Scientist: The target is 2-phospho-L-lactate guanylyltransferase from Actinomycetes: MIVPVKSTARAKSRLRLDPADRRRLAVAMARDTVSAVSGAAVVGRTVLVVEEAADGVSLATGPGIEVFLTRTAELNDAIRDGLTAPGLGPDDPVAVLPADLPSLTPDELAQALGRAAGHRSCVVPDRAGTGTTLLTAQTPALLHPRYGLGSFRAHVEHGAWPLRLPGRSGLRRDVDRVDDLASVTGPHTLAVLGRLGVDRPGLAG

The starting minibinder is: MKVIDSFKVGDINAVTLQDDDGRVYFVAIDTSGEEPEIFVQDENGDYIEMDPDNPHTEEELVEEVKKYLSQ

Computed backbone of the complex, before any changes:
């Protein structure tokens, strides 16, 4: 599993929070995401691709997690850098998951990966249906990362079969806007939201 | 119902449909196996059976795509 983590200094600018709160929330979400990945027994190896070593130290808290330092801030290049991690063979299955899924559970990930294994490549649409959360391939050569605006369509155009998951799945519930926080279940993320005063107008629970 | 976009990659055929009211649907069909796999989502990223206000069925939309692909 390759988990690219953007620099926490620049994370989640769309949340419209002050920079320190955005950073705390981004770290909390990444911790909840990585915890779910580590808890999924079918994931034998996780490569955290980070721009700064300090982010790797704070996030690499479970079994099977390796930190890979990248020089690029571009997400798809960071994913490609993670594919160069030592010990990855040309026949090894690969998957990519962003670190903004604070409601993801290990069971949801394991079930999706089991279904994805039947296809050369798979894509899971994000909350809006236009972006991407999980991207899988049976080999590194079949992985064609096109994360960004309109990425769901772009991944299908490059051979990824779209997996049908319910909208309530933690694999579809990425956080990009403040409204996305209303139903979050991740414990590190909830703790940060508690410190920020979650009873804001517009946060529906 | 009209096709506003389509593409094919390997055994995956993907078609975007628009109805007369401007509703948009994305339909993908994988024909690699004996039985085709199907994916349908509406303009909000939801499955059609989850939206009570949706005037179409997945079967209807899949049949429209199959007609288009047979041309």
């Amino acid at each position: 599993m390759i988990v690219p983590v953007k620099s926490t200094a620049r994370a989640k600018s769309r949340l419209r929070l002050d920079p320190a709160d955005r950073r705390r929330l981004a770290v909390a979400m990444a911790r909840d995401t990585v915890s779910a990945v580590s808890g999924a027994a079918v994931v034998g190896r996780t490569v955290l691709v980070v721009e700064e070593a300090a982010d790797g130290v704070s996030l690499a808290t479970g079994p099977g997690i390796e930190v890979f330092l990248t020089r690029t801030a571009e997400l798809n290049d960071a994913i490609r850098d993670g594919l160069t991690a030592p010990g990855l063979g040309p026949d090894d299955p690969v998957a990519v998951l962003p670190a903004d899924l604070p409601s993801l559970t290990p069971d949801e990930l394991a079930q999706a990966l089991g279904r994805a294994a039947g296809h050369r490549s798979c894509v899971v649409p994000d909350r809006a249906g236009t972006g991407t959360t999980l991207l899988t391939a049976q080999t590194p050569a079949l992985l064609h990362p096109r994360y960004g605006l309109g990425s769901f369509r772009a991944h299908v155009e490059h051979g990824a079969w779209p997996l049908r998951l319910p909208g309530r799945s933690g694999l579809r519930r990425d956080v990009d806007r403040v409204d996305d926080l209303a139903s979050v279940t991740g414990p590190h993320t909830l703790a940060v939201l508690g410190r920020l005063g979650v009873d804001r107008p517009g946060l529906a629970g | 119902m009209k096709v506003i976009d389509s593409f094919k990659v390997g055994d995956i055929n993907a078609v975007t449909l628009q109805d007369d009211d401007g509703r948009v649907y994305f339909v993908a069909i994988d024909t690699s196996g004996e039985e085709p796999e199907i994916f349908v989502q509406d303009e909000n990223g939801d499955y059609i059976e989850m939206d009570p206000d949706n005037p179409h069925t997945e079967e209807e939309l899949v049949e429209e795509v199959k007609k288009y692909l047979s041309q």

All structures and binding outcomes here come from computation, not experiment.

True or false: a binder with p.Val9Ala and p.Tyr47Trp is predicted to outperform the start.

Colleague: True, and it becomes the baseline. Binder residue 9 shifts from target Gly159 to Glu157. Trp47 keeps tyrosine's packing on target Arg164 and Leu165 and its hydrogen bond to the Leu165 backbone, while also reaching Pro166. The larger ring may help, but neither edit is tested alone.

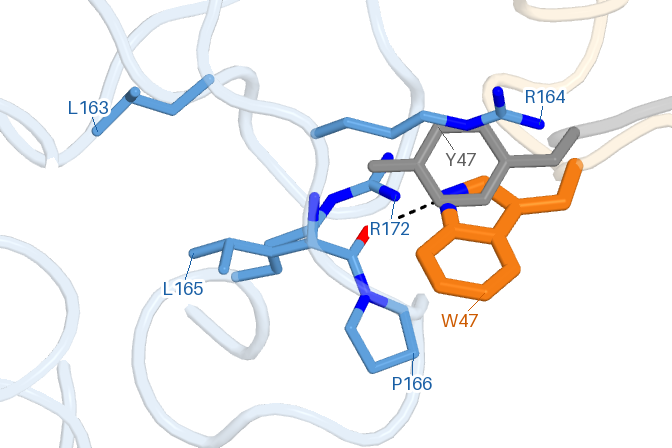
Edit p.Tyr47Trp near target Arg164, Leu165 and Pro166, with the old side chain gray, the new orange and target residues blue. Only one of the repeated predictions is pictured each time, with dashes for its possible hydrogen bonds; some don't hold up in repeat predictions, and the text doesn't count them.

Scientist: Claim: p.Glu43Gln and the baseline have about equal predicted binding. True or false?

Colleague: True, so the baseline stays. Either side chain in this binder loop only grazes target Ala128, so its charge probably matters little.

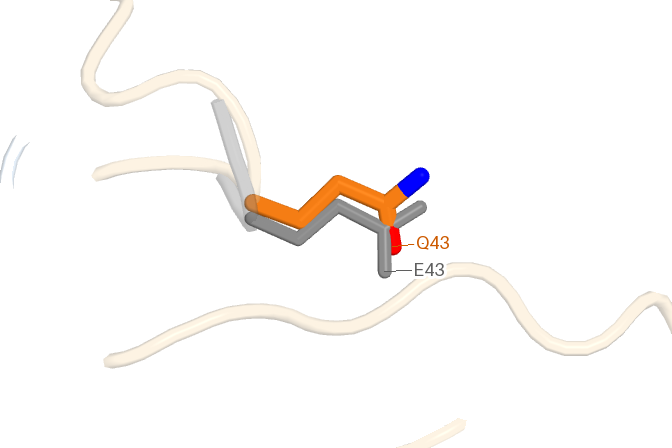
Edit p.Glu43Gln, with no target residue close enough to draw.

Scientist: Does p.Asp30Asn undermine the baseline's predicted binding?

Colleague: No, it builds on it and is kept. Both side chains rest against target Trp161, whose ring may prefer a neutral amide. Binder Glu37 also trades a hydrogen bond to Trp161 for packing on target His119.

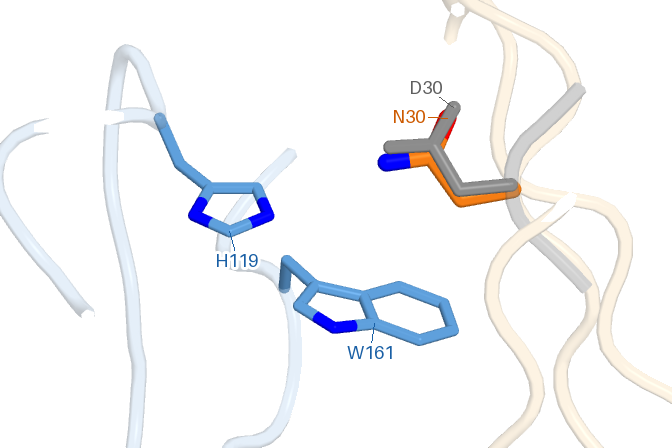
Edit p.Asp30Asn beside target His119 and Trp161.

Scientist: Rate p.Ala28Phe with p.Gln41Met: helps, hurts or neutral?

Colleague: It hurts predicted binding badly. Phe28 reaches beyond target Trp161 to Phe152, Val156 and Pro162, while Met41 swaps a hydrogen bond to the target's Gly129 backbone for contact with Phe152. Binder Phe26 and Phe39 lose Phe152, and Trp47 loses its hydrogen bond, suggesting crowding.

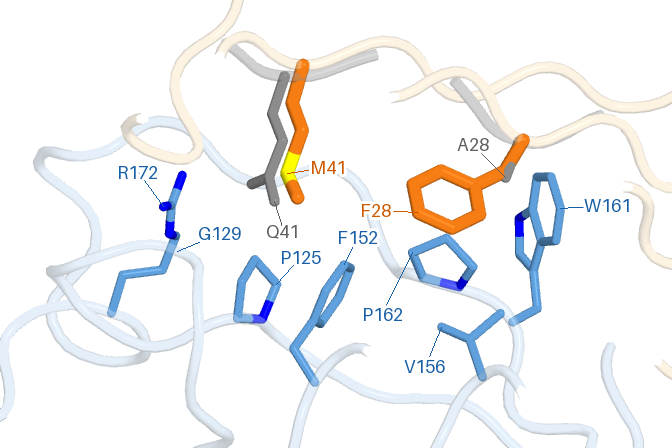
Edits p.Ala28Phe and p.Gln41Met near target Gly129, Phe152 and Trp161.

Scientist: Tell me whether p.Phe26Tyr with p.Gly45Gln affects binding.

Colleague: It seems to: predicted binding weakens sharply. Tyr26 still meets target Phe152, and Gln45 adds hydrogen bonds to the backbone of target Ala128 and Gly129, though binder Trp47 leaves Pro166. The contacts don't explain so large a drop.

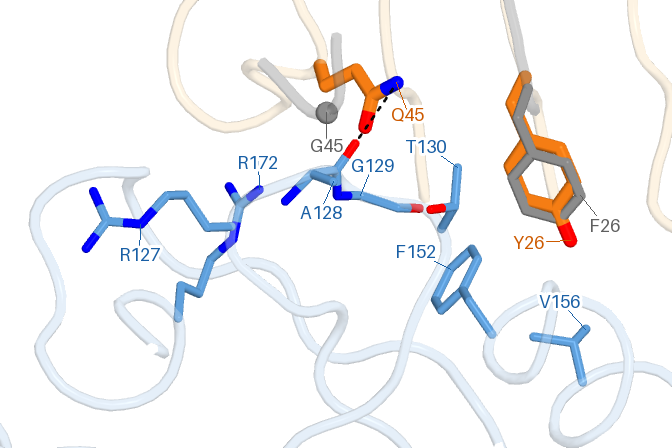
Edits p.Gly45Gln and p.Phe26Tyr near target Ala128, Gly129 and Phe152.

Scientist: Can p.Ala9Ile with p.Phe26Asn be regarded as beneficial?

Colleague: No, it is predicted to be highly detrimental, with no reliable binding arrangement. The mutant adds bulk beside target Glu157 and removes the ring against Phe152; either could be responsible.

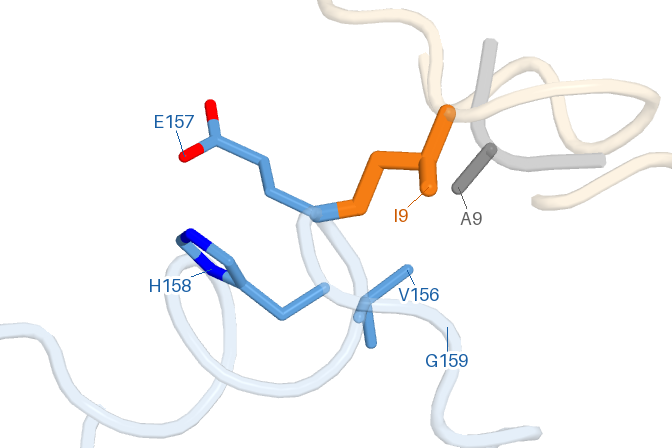
Edit p.Ala9Ile near target Val156, Glu157 and Gly159.

Scientist: True or false: p.Phe26Leu alone would outperform the baseline.

Colleague: False, it is predicted to underperform. Leucine still touches target Phe152, but a flat aromatic ring probably fits that partner better than a branched chain.

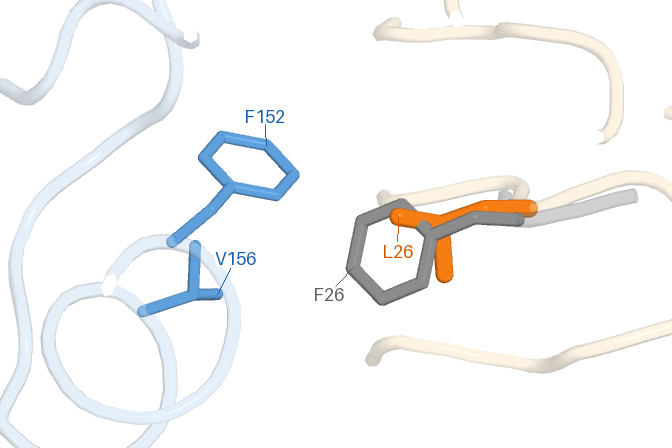
Edit p.Phe26Leu beside target Phe152 and Val156.

Scientist: Claim: p.Glu58Val binds about as well as the baseline. True or false?

Colleague: True in the model, and the baseline stands. The binder's helix loses its salt bridge to target Arg164, apparently a dispensable one.

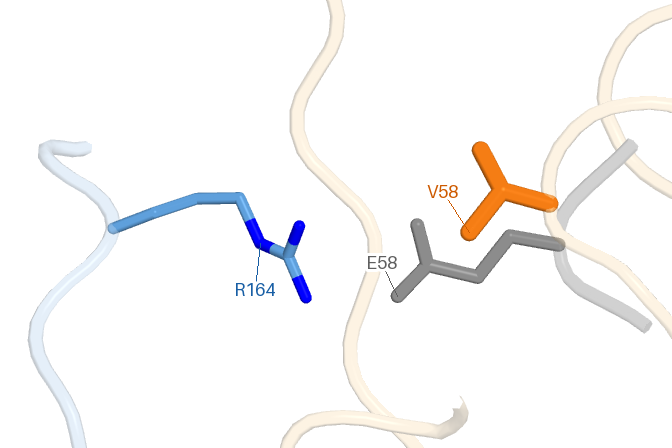
Edit p.Glu58Val near target Arg164.

Scientist: Does p.Glu49Ser undermine what the baseline does well?

Colleague: No, predicted binding keeps pace, though the edit isn't kept. This loop's salt bridge to target Arg164 goes too. Exposed ion pairs often contribute little because water competes for them.

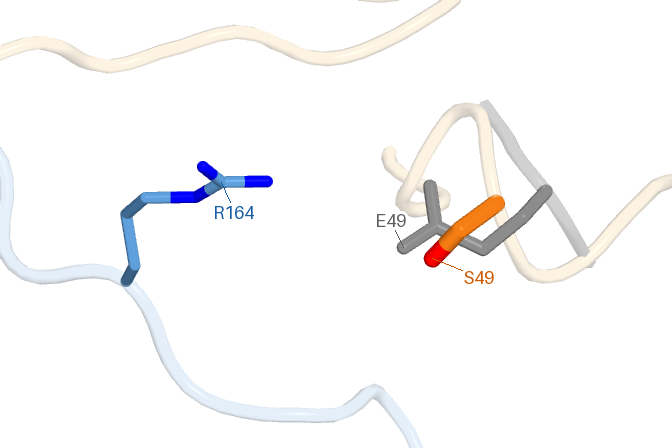
Edit p.Glu49Ser near target Arg164.

Scientist: How do you rate p.Phe26Gln with p.Gln41Asp?

Colleague: It hurts predicted binding severely, and the binder cannot be placed with confidence. It gives up the ring against target Phe152 and puts a shorter, charged side chain where glutamine bonded to the Gly129 backbone. Their effects can't be separated.

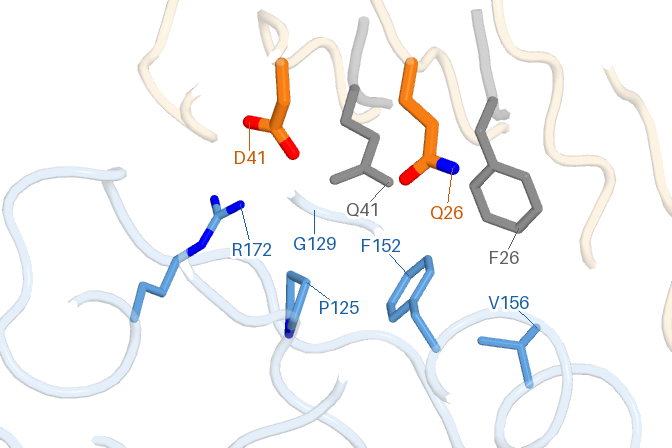
Edits p.Gln41Asp and p.Phe26Gln near target Gly129 and Phe152.

Scientist: Tell me whether p.Ala9Ile with p.Gln41Asn affects binding.

Colleague: It seems to: predicted binding falls steeply, and the docking is uncertain. Asparagine keeps the amide but may not reach target Gly129, while isoleucine may crowd Glu157.

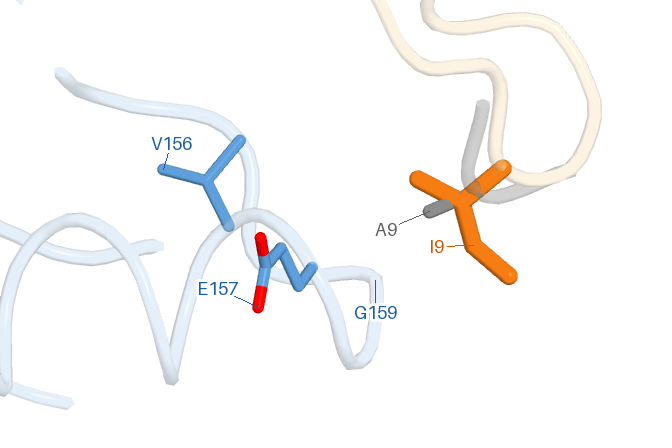
Edit p.Ala9Ile beside target Val156, Glu157 and Gly159.

Scientist: Is p.Ala9Ile with p.Glu37Lys beneficial?

Colleague: No, it is very detrimental in the prediction, again without a dependable complex. Lysine reverses the charge of a residue that hydrogen-bonds to target His119 and lies against Trp161. Ile9 recurs in these losses, making it suspect, but it never appears alone.

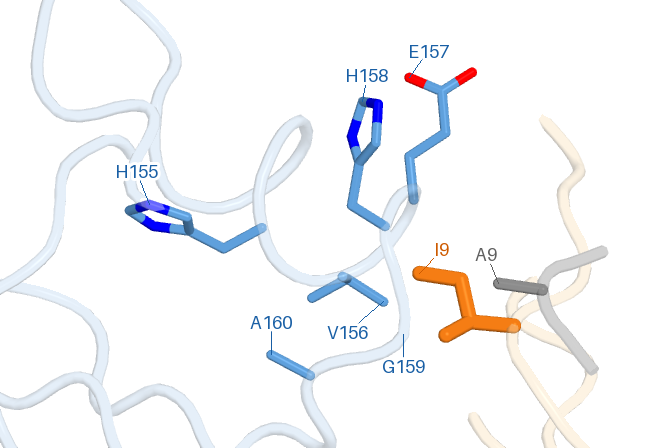
Edit p.Ala9Ile, overlaid on the earlier design's pose, near target Val156 and Glu157.

Scientist: True or false: p.Phe39Ala with p.Glu43Asp would outperform the baseline.

Colleague: True, by prediction, and it is the new baseline. Ala39 retains target Trp161, Pro162 and Arg164 but gives up Phe152 and Leu163, and Asp43 no longer brushes Ala128. Binder Thr16 gains a hydrogen bond to target Arg153, and Phe26 gains packing on Arg153 and Val156, although Trp47 sheds some packing and Glu58 its salt bridge. Removing the ring may let the sheet settle differently, but neither edit is isolated.

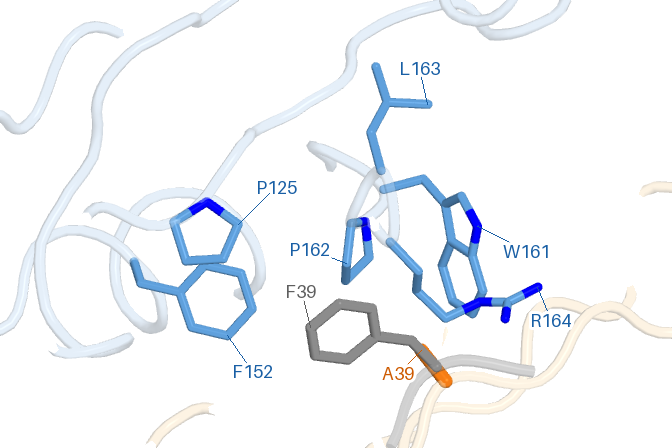
Edit p.Phe39Ala near target Phe152, Trp161, Pro162 and Arg164.

Scientist: Claim: p.Phe7Leu binds about as well as this baseline. True or false?

Colleague: False; it is predicted to bind far worse. Leucine keeps target Glu157 but loses Val156, and binder Met50 parts from target Leu165. The ring's reach along the target helix seems important.

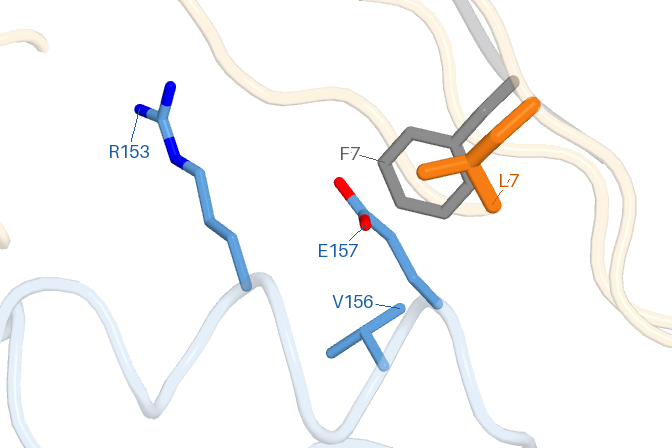
Edit p.Phe7Leu near target Arg153, Val156 and Glu157.

Scientist: Does p.Gln41Met alone undermine the baseline?

Colleague: Yes, it greatly undermines predicted binding. Methionine adds packing on target Pro162 and Arg164 but cannot replace glutamine's hydrogen bond to the Gly129 backbone. Binder Thr16 and Phe26 lose target Arg153, and Ile38 loses its backbone bond to Arg164. Glutamine's amide probably helps position the whole sheet.

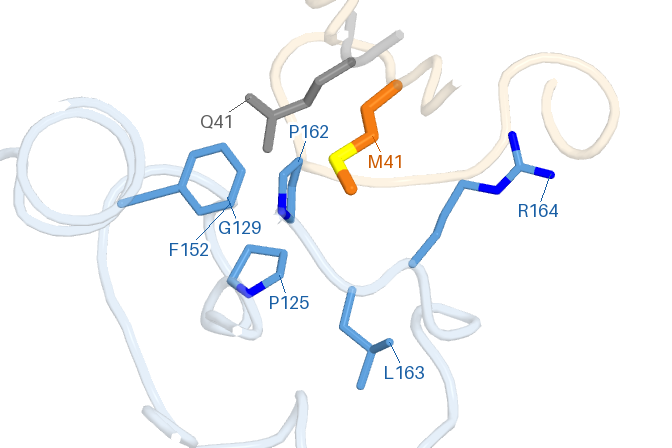
Edit p.Gln41Met near target Gly129, Phe152, Pro162 and Arg164.

Scientist: Rate p.Ala28Phe with p.Ile38Val: helps, hurts or neutral?

Colleague: It hurts predicted binding. Val38 preserves the backbone bond to target Arg164. Phe28 again spreads over target Phe152, Val156 and Pro162, while binder Phe26 loses Phe152 and Arg153, and Thr16 its hydrogen bond. The new ring may displace a useful neighbor, though valine could contribute.

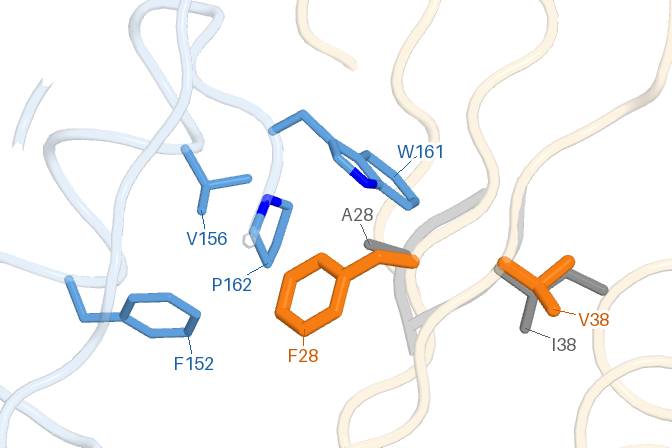
Edits p.Ala28Phe and p.Ile38Val near target Phe152, Val156 and Trp161.

Scientist: Tell me whether p.Gly33Lys with p.Gln41Met affects binding.

Colleague: It seems to: predicted binding is much weaker. Binder position 33 has no lasting target contact before or after. Met41 again forfeits the bond to target Gly129, and the same Arg153 contacts go, so it likely accounts for the loss.

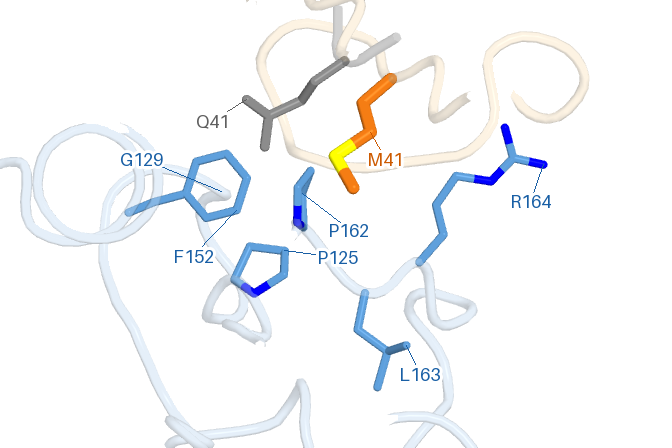
Edit p.Gln41Met beside target Gly129, Phe152 and Pro162.

Scientist: Can p.Trp47Asn be regarded as beneficial?

Colleague: No, it is predicted to be strongly detrimental, leaving no trustworthy placement. Tryptophan lies against target Pro125, Pro162 and Arg164 and hydrogen-bonds to the Leu165 backbone. A small amide presumably cannot cover that surface.

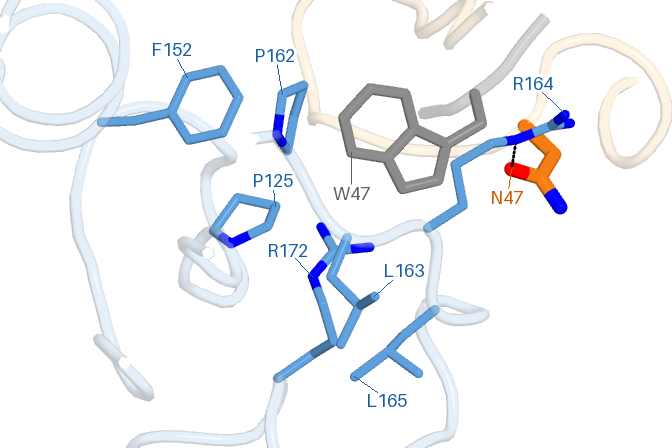
Edit p.Trp47Asn near target Pro125, Pro162, Arg164 and Leu165.

Scientist: Which design is best overall?

Colleague: The one carrying p.Val9Ala, p.Asp30Asn, p.Phe39Ala, p.Glu43Asp and p.Tyr47Trp, which is predicted to bind far better than the start, with a confidently modelled interface: MKVIDSFKAGDINAVTLQDDDGRVYFVAINTSGEEPEIAVQDDNGDWIEMDPDNPHTEEELVEEVKKYLSQ

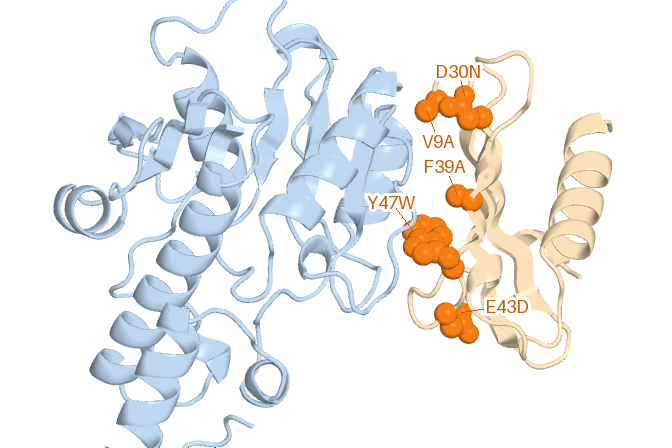
The final complex, with the target pale blue, the binder pale orange and side chains that differ from the start as orange spheres.

Scientist: What does this target want from a binder?

Colleague: The predictions favor aromatic rings at binder positions 7 and 26, against the target helix spanning Phe152 to Glu157, and a large ring at 47, against Pro125, Pro162 and Arg164. They favor Gln41 bonding to the target's Gly129 backbone and neutral Asn30 beside Trp161. Alanine appears to suit binder positions 9, 28 and 39, and glutamate 37, though that evidence comes from paired edits.

They disfavor leucine at 7 or 26, a small polar residue at 47, and trading the hydrogen bond at 41 for hydrophobic contact. Extra bulk at 9 or 28 looks risky. The charge at 43 seems to matter little, and the salt bridges from 49 and 58 to target Arg164 each look expendable.